Q: The target is a DUF1320 domain-containing protein from Hyphomicrobiales, possibly just one domain of it: MYASLADMVERYGEVELLRLSVIDGPTPEDIADLRVEARVSRAIATAGDIVDSYLRKRYSTPLATPPASIVEATCVLARHWLSTSGSVNPSDSVTTAVAQTRAWLGRIATGDVTIEGLAPVAQSAAARVSDRPKIYEPGAGGMW

The starting design is a 63-residue minibinder: DEEIQDLIREKIAATRAEIRRLRALLAAPSNRLTRADFRRSLRSPKISIRIYRKMLKRLEKQS

Backbone model:
Amino acid sequence: MYASLADMVERYGEVELLRLSVIDGPTPEDIADLRVEARVSRAIATAGDIVDSYLRKRYSTPLATPPASIVEATCVLARHWLSTSGSVNPSDSVTTAVAQTRAWLGRIATGDVTIEGLAPVAQSAAARVSDRPKIYEPGAGGMW
Amino acid sequence: DEEIQDLIREKIAATRAEIRRLRALLAAPSNRLTRADFRRSLRSPKISIRIYRKMLKRLEKQS
Repeated sequence: MYASLADMVERYGEVELLRLSVIDGPTPEDIADLRVEARVSRAIATAGDIVDSYLRKRYSTPLATPPASIVEATCVLARHWLSTSGSVNPSDSVTTAVAQTRAWLGRIATGDVTIEGLAPVAQSAAARVSDRPKIYEPGAGGMW
Repeated sequence: DEEIQDLIREKIAATRAEIRRLRALLAAPSNRLTRADFRRSLRSPKISIRIYRKMLKRLEKQS
């Protein structure tokens, strides 16, 4: 989990989240409705799994201390999931944000972009060993 | 209902512990957080506590 209901509220506001939390029937009137929390948490969990599918190409996942850029990416994907799995359709701005976010995550997965403060697993091993032994080193763990 | 309320209380306690951890991190000699970064990091935990307290209040009214 890289984000919370509170992160979504901070980024999009309560009104947007109430609108997105409708499955059937009337829009919940209060962000404290347990239906909102349950649905937004499911969207965040799904979004976190998607983010990890990109990150695990280069990084140990899950990230223990996700940077703000990863929290934002998770929020964008979670908002899109809420838009497509409920009774609403995503706006053009939501769809554009998802496309930009997926492209950025794709660059992280290919190594074109790195996450500040994190050492890629494959990259940190490349100077000494890959996950396959090079000439003289056993295993990905190196001399460990 | 009682189980749900206890779960929410547990979430509040965990969120308060996270706030304490962030404060300790800011005060640590090895700290790399700016005060602006710290204030931004507190926004979501504070929102969480506000929402969880509302959830408890709504459940108490329903019981």

Where do they meet?

A: The binder's second helix lies across a site combining the target's nonpolar L5, A6, V9, I31, A32 and L34 with its acidic D7, E10, E14, D30, D33 and E37. Residues 30 to 33 are in a loop, and the others are in helices. All structures and binding outcomes here are computed, not measured. Each trial is compared with the reference, the best design so far.

Q: The first trial is I51→T. In the binder's second helix, I51 packs against target L5 and I31. What happens?

A: Predicted binding is greatly reduced, and no reliable pose emerges. Threonine is smaller and polar, so it probably covers these two hydrophobic side chains poorly. The starting design remains the reference.

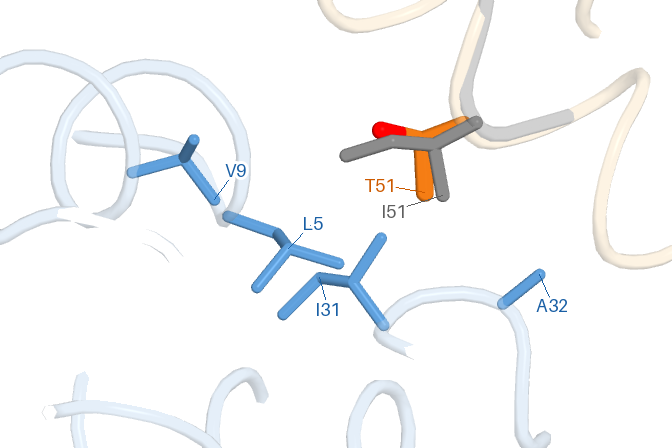
I51→T laid onto the earlier pose near target L5, V9, I31 and A32, with the old side chain gray, the new one orange and target residues blue. Only one of the repeated predictions is pictured each time, with dashes for its possible hydrogen bonds; the discussion ignores those that don't recur across predictions.

Q: What about S44→R + K54→I + L59→I, all in that helix? S44 hydrogen-bonds to target D7, K54 forms a salt bridge with D30 and touches A32, and L59 rests on L34.

A: The variant underperforms in silico and is dropped. Its placement is uncertain. Isoleucine cannot keep lysine's salt bridge, but any of the three mutations could be responsible.

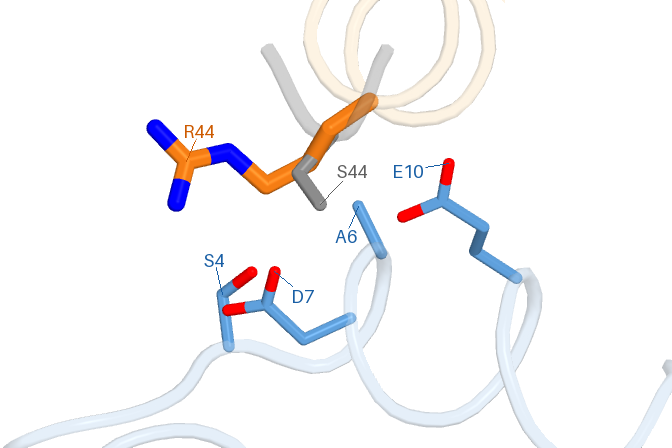
S44→R beside target S4, A6, D7 and E10.

Q: And S44→V alone, replacing the serine that bonds to target D7?

A: Predicted affinity increases, making this the reference. V44 packs against target A6, D7 and E10. Covering alanine's methyl group and the carbon portions of the acidic residues seems to be worth more than the hydrogen bond.

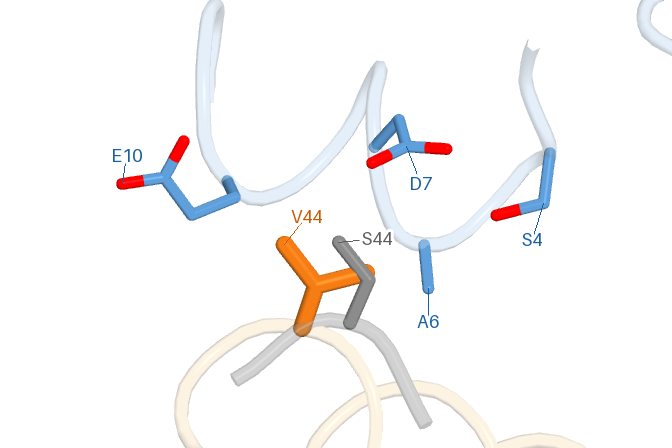
S44→V with target S4, A6, D7 and E10.

Q: Next is V44→Y + I51→L + L59→G. V44 contacts target A6, D7 and E10, I51 contacts L5 and I31, and L59 contacts L34.

A: Predicted affinity falls sharply, with no dependable pose, and the reference stands. Tyrosine adds bulk, leucine changes the branching, and glycine removes a side chain while tending to loosen helices. Their effects cannot be separated.

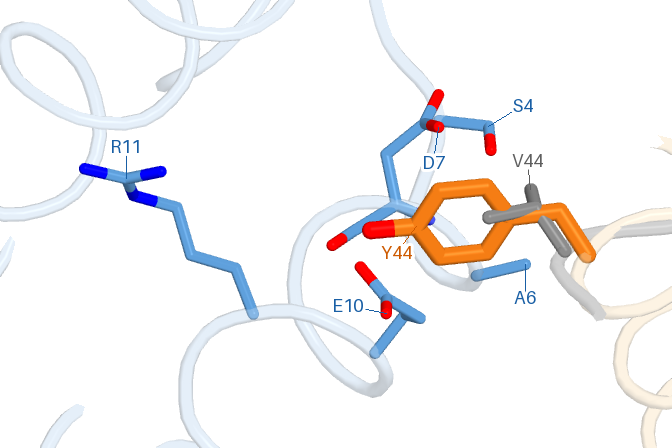
V44→Y laid onto the earlier pose, near target S4, A6, D7, E10 and R11.

Q: Late in the second helix, R58 forms a salt bridge with target D30 and packs on A32. How does R58→Y fare?

A: It underperforms in silico, so arginine stays. The pose shifts, with Y58 hydrogen-bonding to D30 and lying against D30 and A32. A neutral ring is probably a poor substitute for positive charge beside this acidic loop.

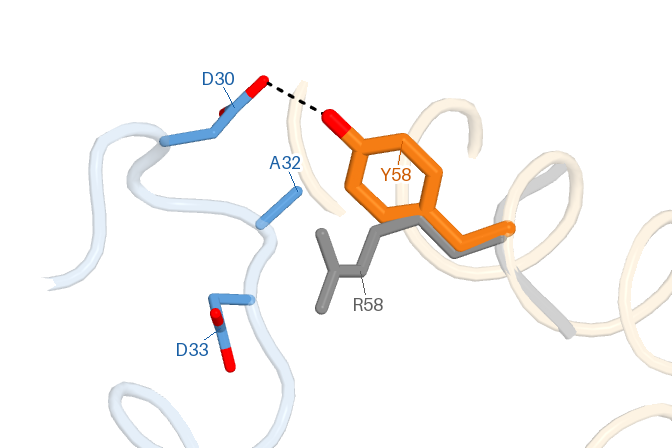
R58→Y by target D30, A32 and D33, with the old binder laid onto the new pose.

Q: Further back along that helix, R43 pairs with target E10. What does R43→H do?

A: Predicted binding is reduced, and the mutation is discarded. H43 still touches E10, but without a salt bridge. Histidine is shorter and mostly uncharged at neutral pH, which likely accounts for the drop.

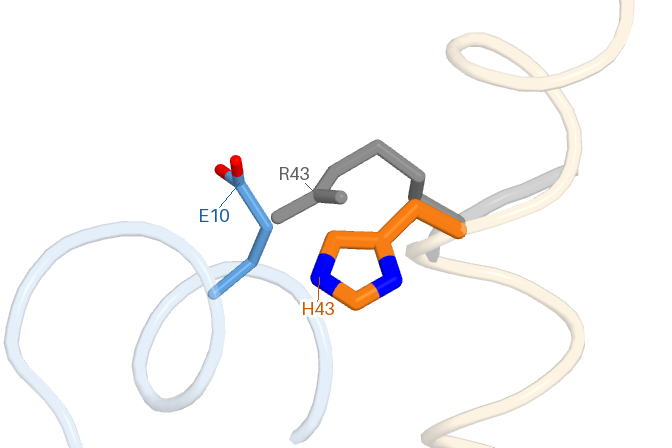
R43→H next to target E10.

Q: What of S48→A? This second-helix serine only grazes target S4 and A6.

A: The variant outperforms the reference in silico and replaces it. The pose shifts, and A48 just brushes A6. Contacts explain little here, though alanine's stronger preference for helices may steady the binding helix.

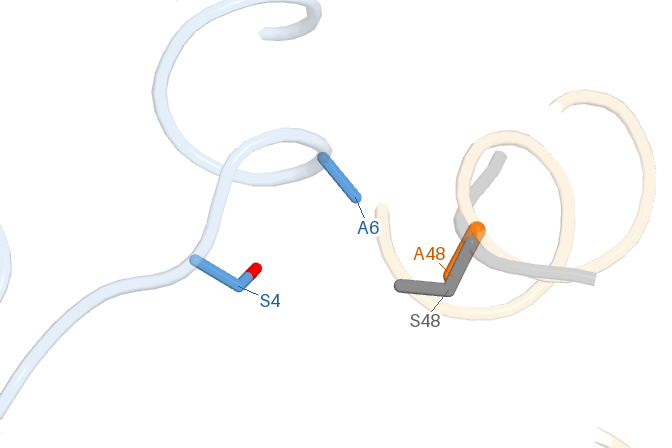
S48→A near target S4 and A6.

Q: Its neighbour I49 has no lasting contact with the target. What follows from I49→L?

A: Predicted binding is essentially unchanged, and I49 is kept. Although the pose moves, leucine also stays clear of the target, which may be why the swap matters little.

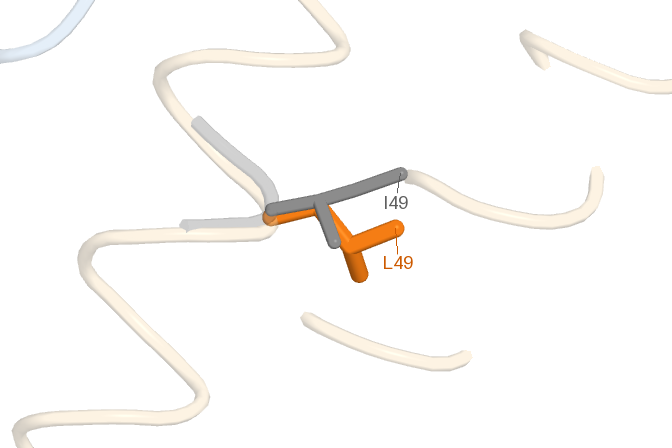
I49→L, with no target residue close enough to draw.

Q: Then comes R50→E, where the binder's arginine has a salt bridge to target E14.

A: Predicted affinity decreases, so R50 stays. The pose shifts, and E50 finds no steady partner. Reversing the charge removes the bridge and probably adds repulsion from the acidic surface.

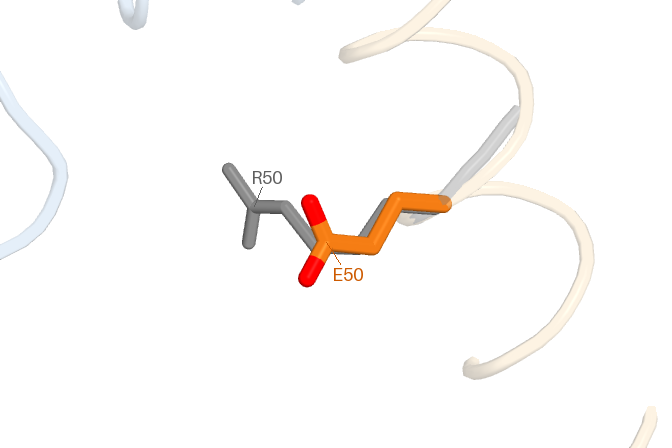
R50→E with the old binder laid onto the new pose and no target residue near enough to draw.

Q: How about E60→L, near the end of the second helix, where E60 makes no consistent target contact?

A: Predicted affinity stays about level, and the reference holds. L60 does not engage the target either, so the added hydrophobic surface apparently goes unused.

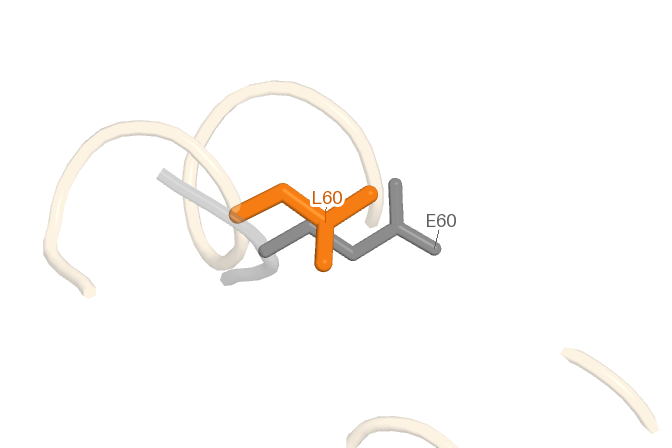
E60→L, with no target residue in drawing range.

Q: The next trial is R58→F. In the current reference, R58 bridges to target D30 and D33 and packs against D30 and A32.

A: Predicted binding is reduced, and arginine is retained. The pose shifts, leaving F58 without a stable contact. Both aromatic replacements give up the charge, suggesting that it is what this loop favors.

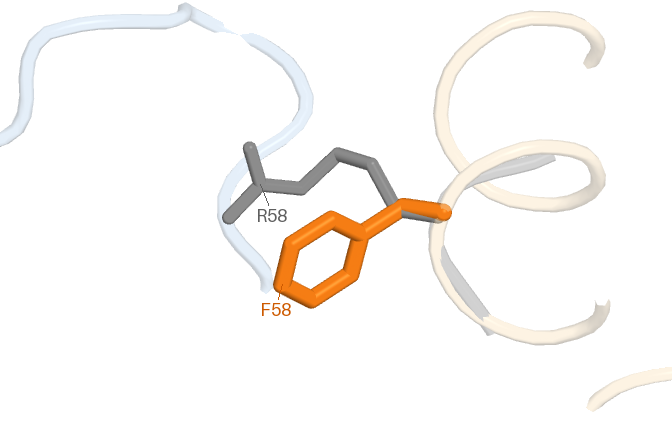
R58→F with the old binder laid onto the new pose and no target residue close enough to show.

Q: What does D1→S do? D1 is in a loop at the binder's tip, with no steady hold on the target.

A: Predicted binding is improved, and this becomes the reference. The pose shifts, but S1 makes no regular contact, so the contacts give no explanation. Removing a negative charge might help against an acidic target.

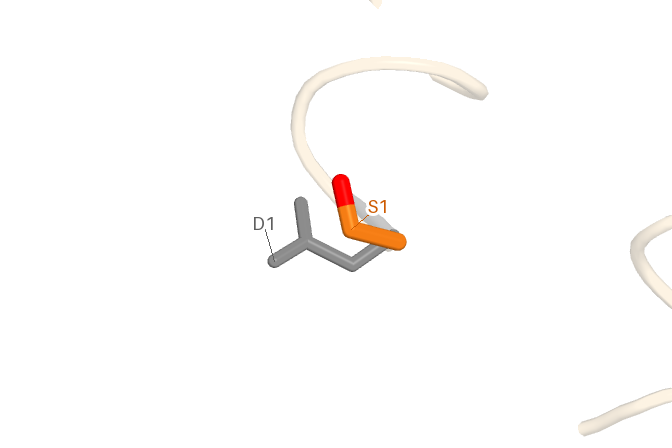
D1→S, with no target residue near enough to draw.

Q: And L59→Y, changing the binder leucine that rests on target L34?

A: Predicted affinity decreases steeply, so leucine stays. Y59 still packs on L34, but binder R58 loses its bridge to target D30. The larger ring may fit poorly and disturb this end of the helix, though the contacts hardly explain so large a drop.

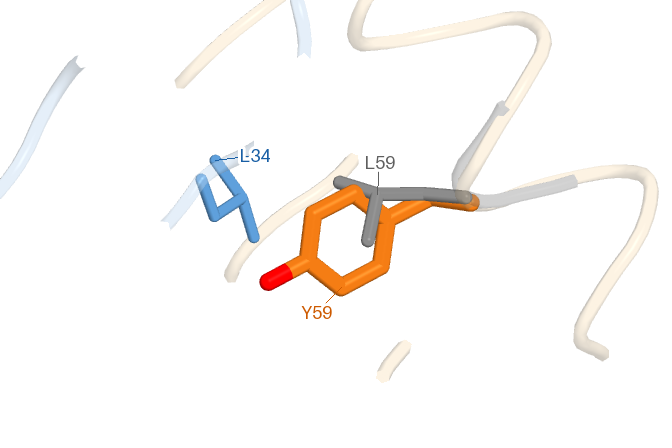
L59→Y beside target L34.

Q: Now consider L7→E + I8→V + M55→Q. The binder's L7 and I8, in its first helix, lack steady target contacts. M55, in the second, packs against target A32, L34 and E37.

A: Together they outperform the reference in silico and are carried forward. Q55 keeps the packing on A32 and L34 and hydrogen-bonds to E37, while binder E7 and V8 stay off the target. Binder K11 gains a salt bridge to E37, and R58 loses its bridge to D30. The polar bonds to E37 may explain the gain, but no single mutation can be credited.

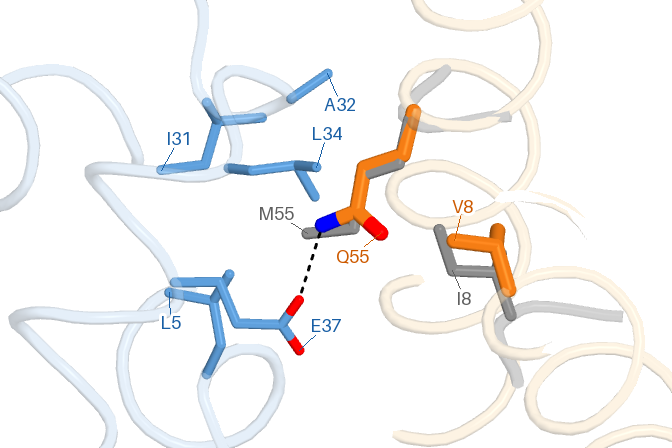
M55→Q and I8→V, with target L5, I31, A32, L34 and E37.

Q: What about R43→H + V44→L + L59→F? R43 pairs with target E10, V44 covers A6, D7 and E10, and L59 meets L34.

A: This set underperforms badly in silico and is dropped. All three positions touch the same target residues as before, but H43 forms no salt bridge. That mutation was unfavorable alone, and F59 may share tyrosine's apparent problem of bulk. The part played by L44 is unknown.

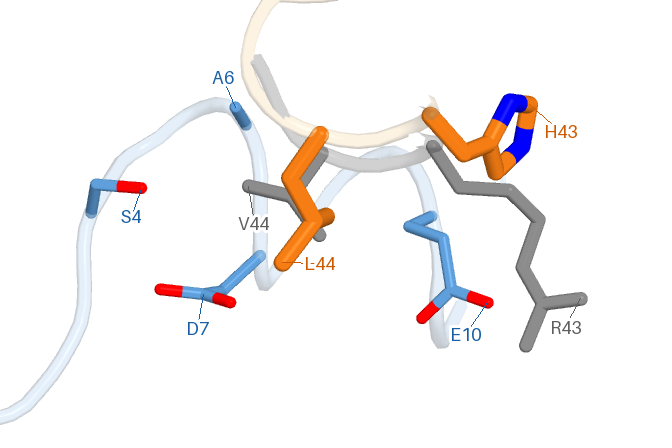
V44→L and R43→H by target S4, A6, D7 and E10.

Q: Next is V44→P + I47→E + K54→S, all in the second helix. V44 packs on target A6, D7 and E10, and I47 on A6, V9 and E10. K54 pairs with D30 and touches A32.

A: Predicted binding is severely reduced, with no trustworthy pose, so none is kept. Proline can disrupt a helix, glutamate puts negative charge against a nonpolar patch beside E10, and serine cannot form a salt bridge. Each could contribute.

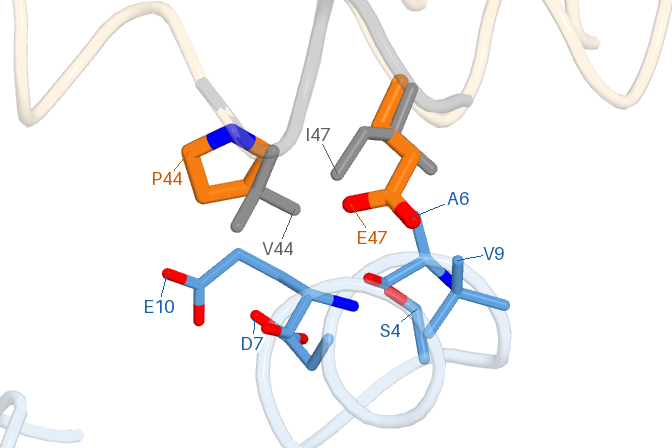
I47→E and V44→P laid onto the earlier pose, near target S4, A6, D7, V9 and E10.

Q: How does E18→Q + V44→A + Q55→M fare? The binder's E18, in the first helix, has no steady target contact. V44 covers target A6, D7 and E10, while Q55 packs on A32 and L34 and bonds to E37.

A: Predicted affinity decreases, and the reference stands. Q18 stays off the target, A44 no longer reaches E10, and M55 touches the same three residues without the hydrogen bond. Binder R58 regains its D30 bridge, but L59 loses L34. Those losses plausibly outweigh the recovered bridge, though the cause is not isolated.

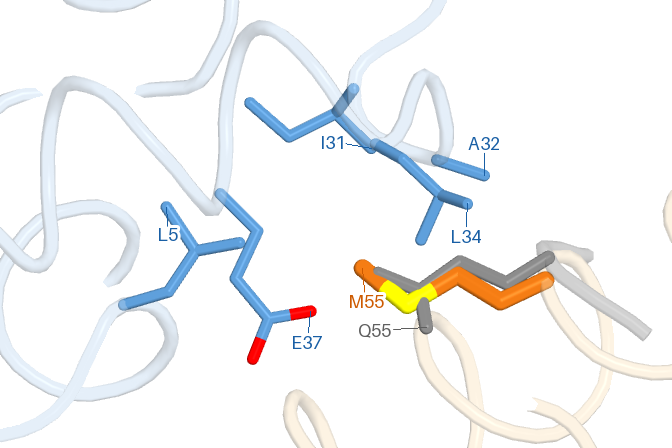
Q55→M with target L5, I31, A32, L34 and E37.

Q: And I4→L + Q5→I + P45→A? In the binder's first helix, I4 grazes target L34. Its neighbour Q5 has no regular target contact, nor does P45 in the second helix.

A: Predicted binding is improved, and the variant becomes the reference. The contacts do not show why: binder L4 still only brushes L34, while I5 and A45 stay clear. Replacing proline may regularize the binding helix, but that mutation is not tested alone.

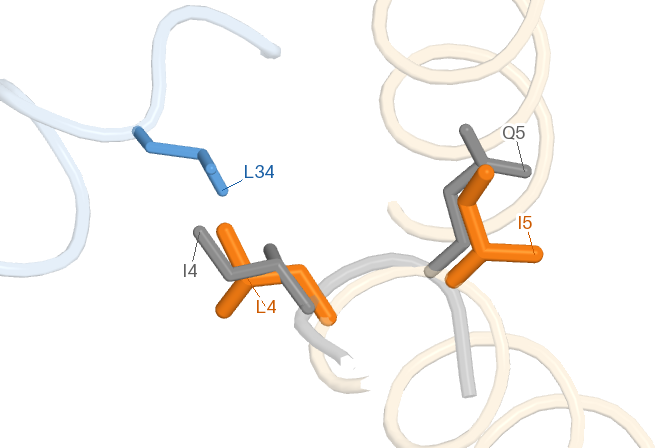
I4→L and Q5→I, with target L34.

Q: Which design is best overall?

A: That last one, which far outperforms the start in silico and has a confidently predicted interface. It carries D1→S + I4→L + Q5→I + L7→E + I8→V + S44→V + P45→A + S48→A + M55→Q.

Its sequence is: SEELIDEVREKIAATRAEIRRLRALLAAPSNRLTRADFRRSLRVAKIAIRIYRKQLKRLEKQS

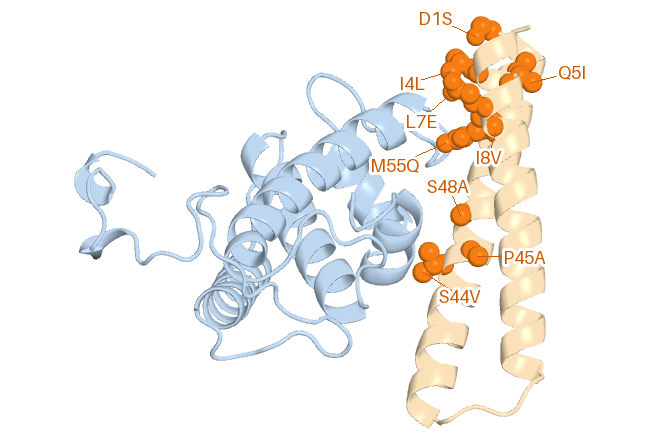
The final complex, with the target pale blue, the binder pale orange and side chains that differ from the start as orange spheres.

Q: What does this target want from a binder?

A: The predictions favor a helix with medium-sized aliphatic side chains on the nonpolar patches: V44 on target A6 and the adjoining D7 and E10, I47 on A6, V9 and E10, I51 on L5 and I31, and L59 on L34. Binder K54 and Q55 cover target A32, with Q55 also touching L34 and hydrogen-bonding to E37.

Around this core, they favor positive charge. Binder R43 pairs with target E10, R50 with E14, and R58 with D30 and D33, and every replacement tried for these arginines lowers predicted affinity. The final model also pairs binder R40 with target D7 and K11 with E37, though neither position is tested. Alanine is preferred to serine at binder position 48, perhaps for helix stability.

The predictions argue against removing or reversing the charges at binder positions 43, 50 and 58, against a small polar residue at 51, and against an aromatic ring at 59.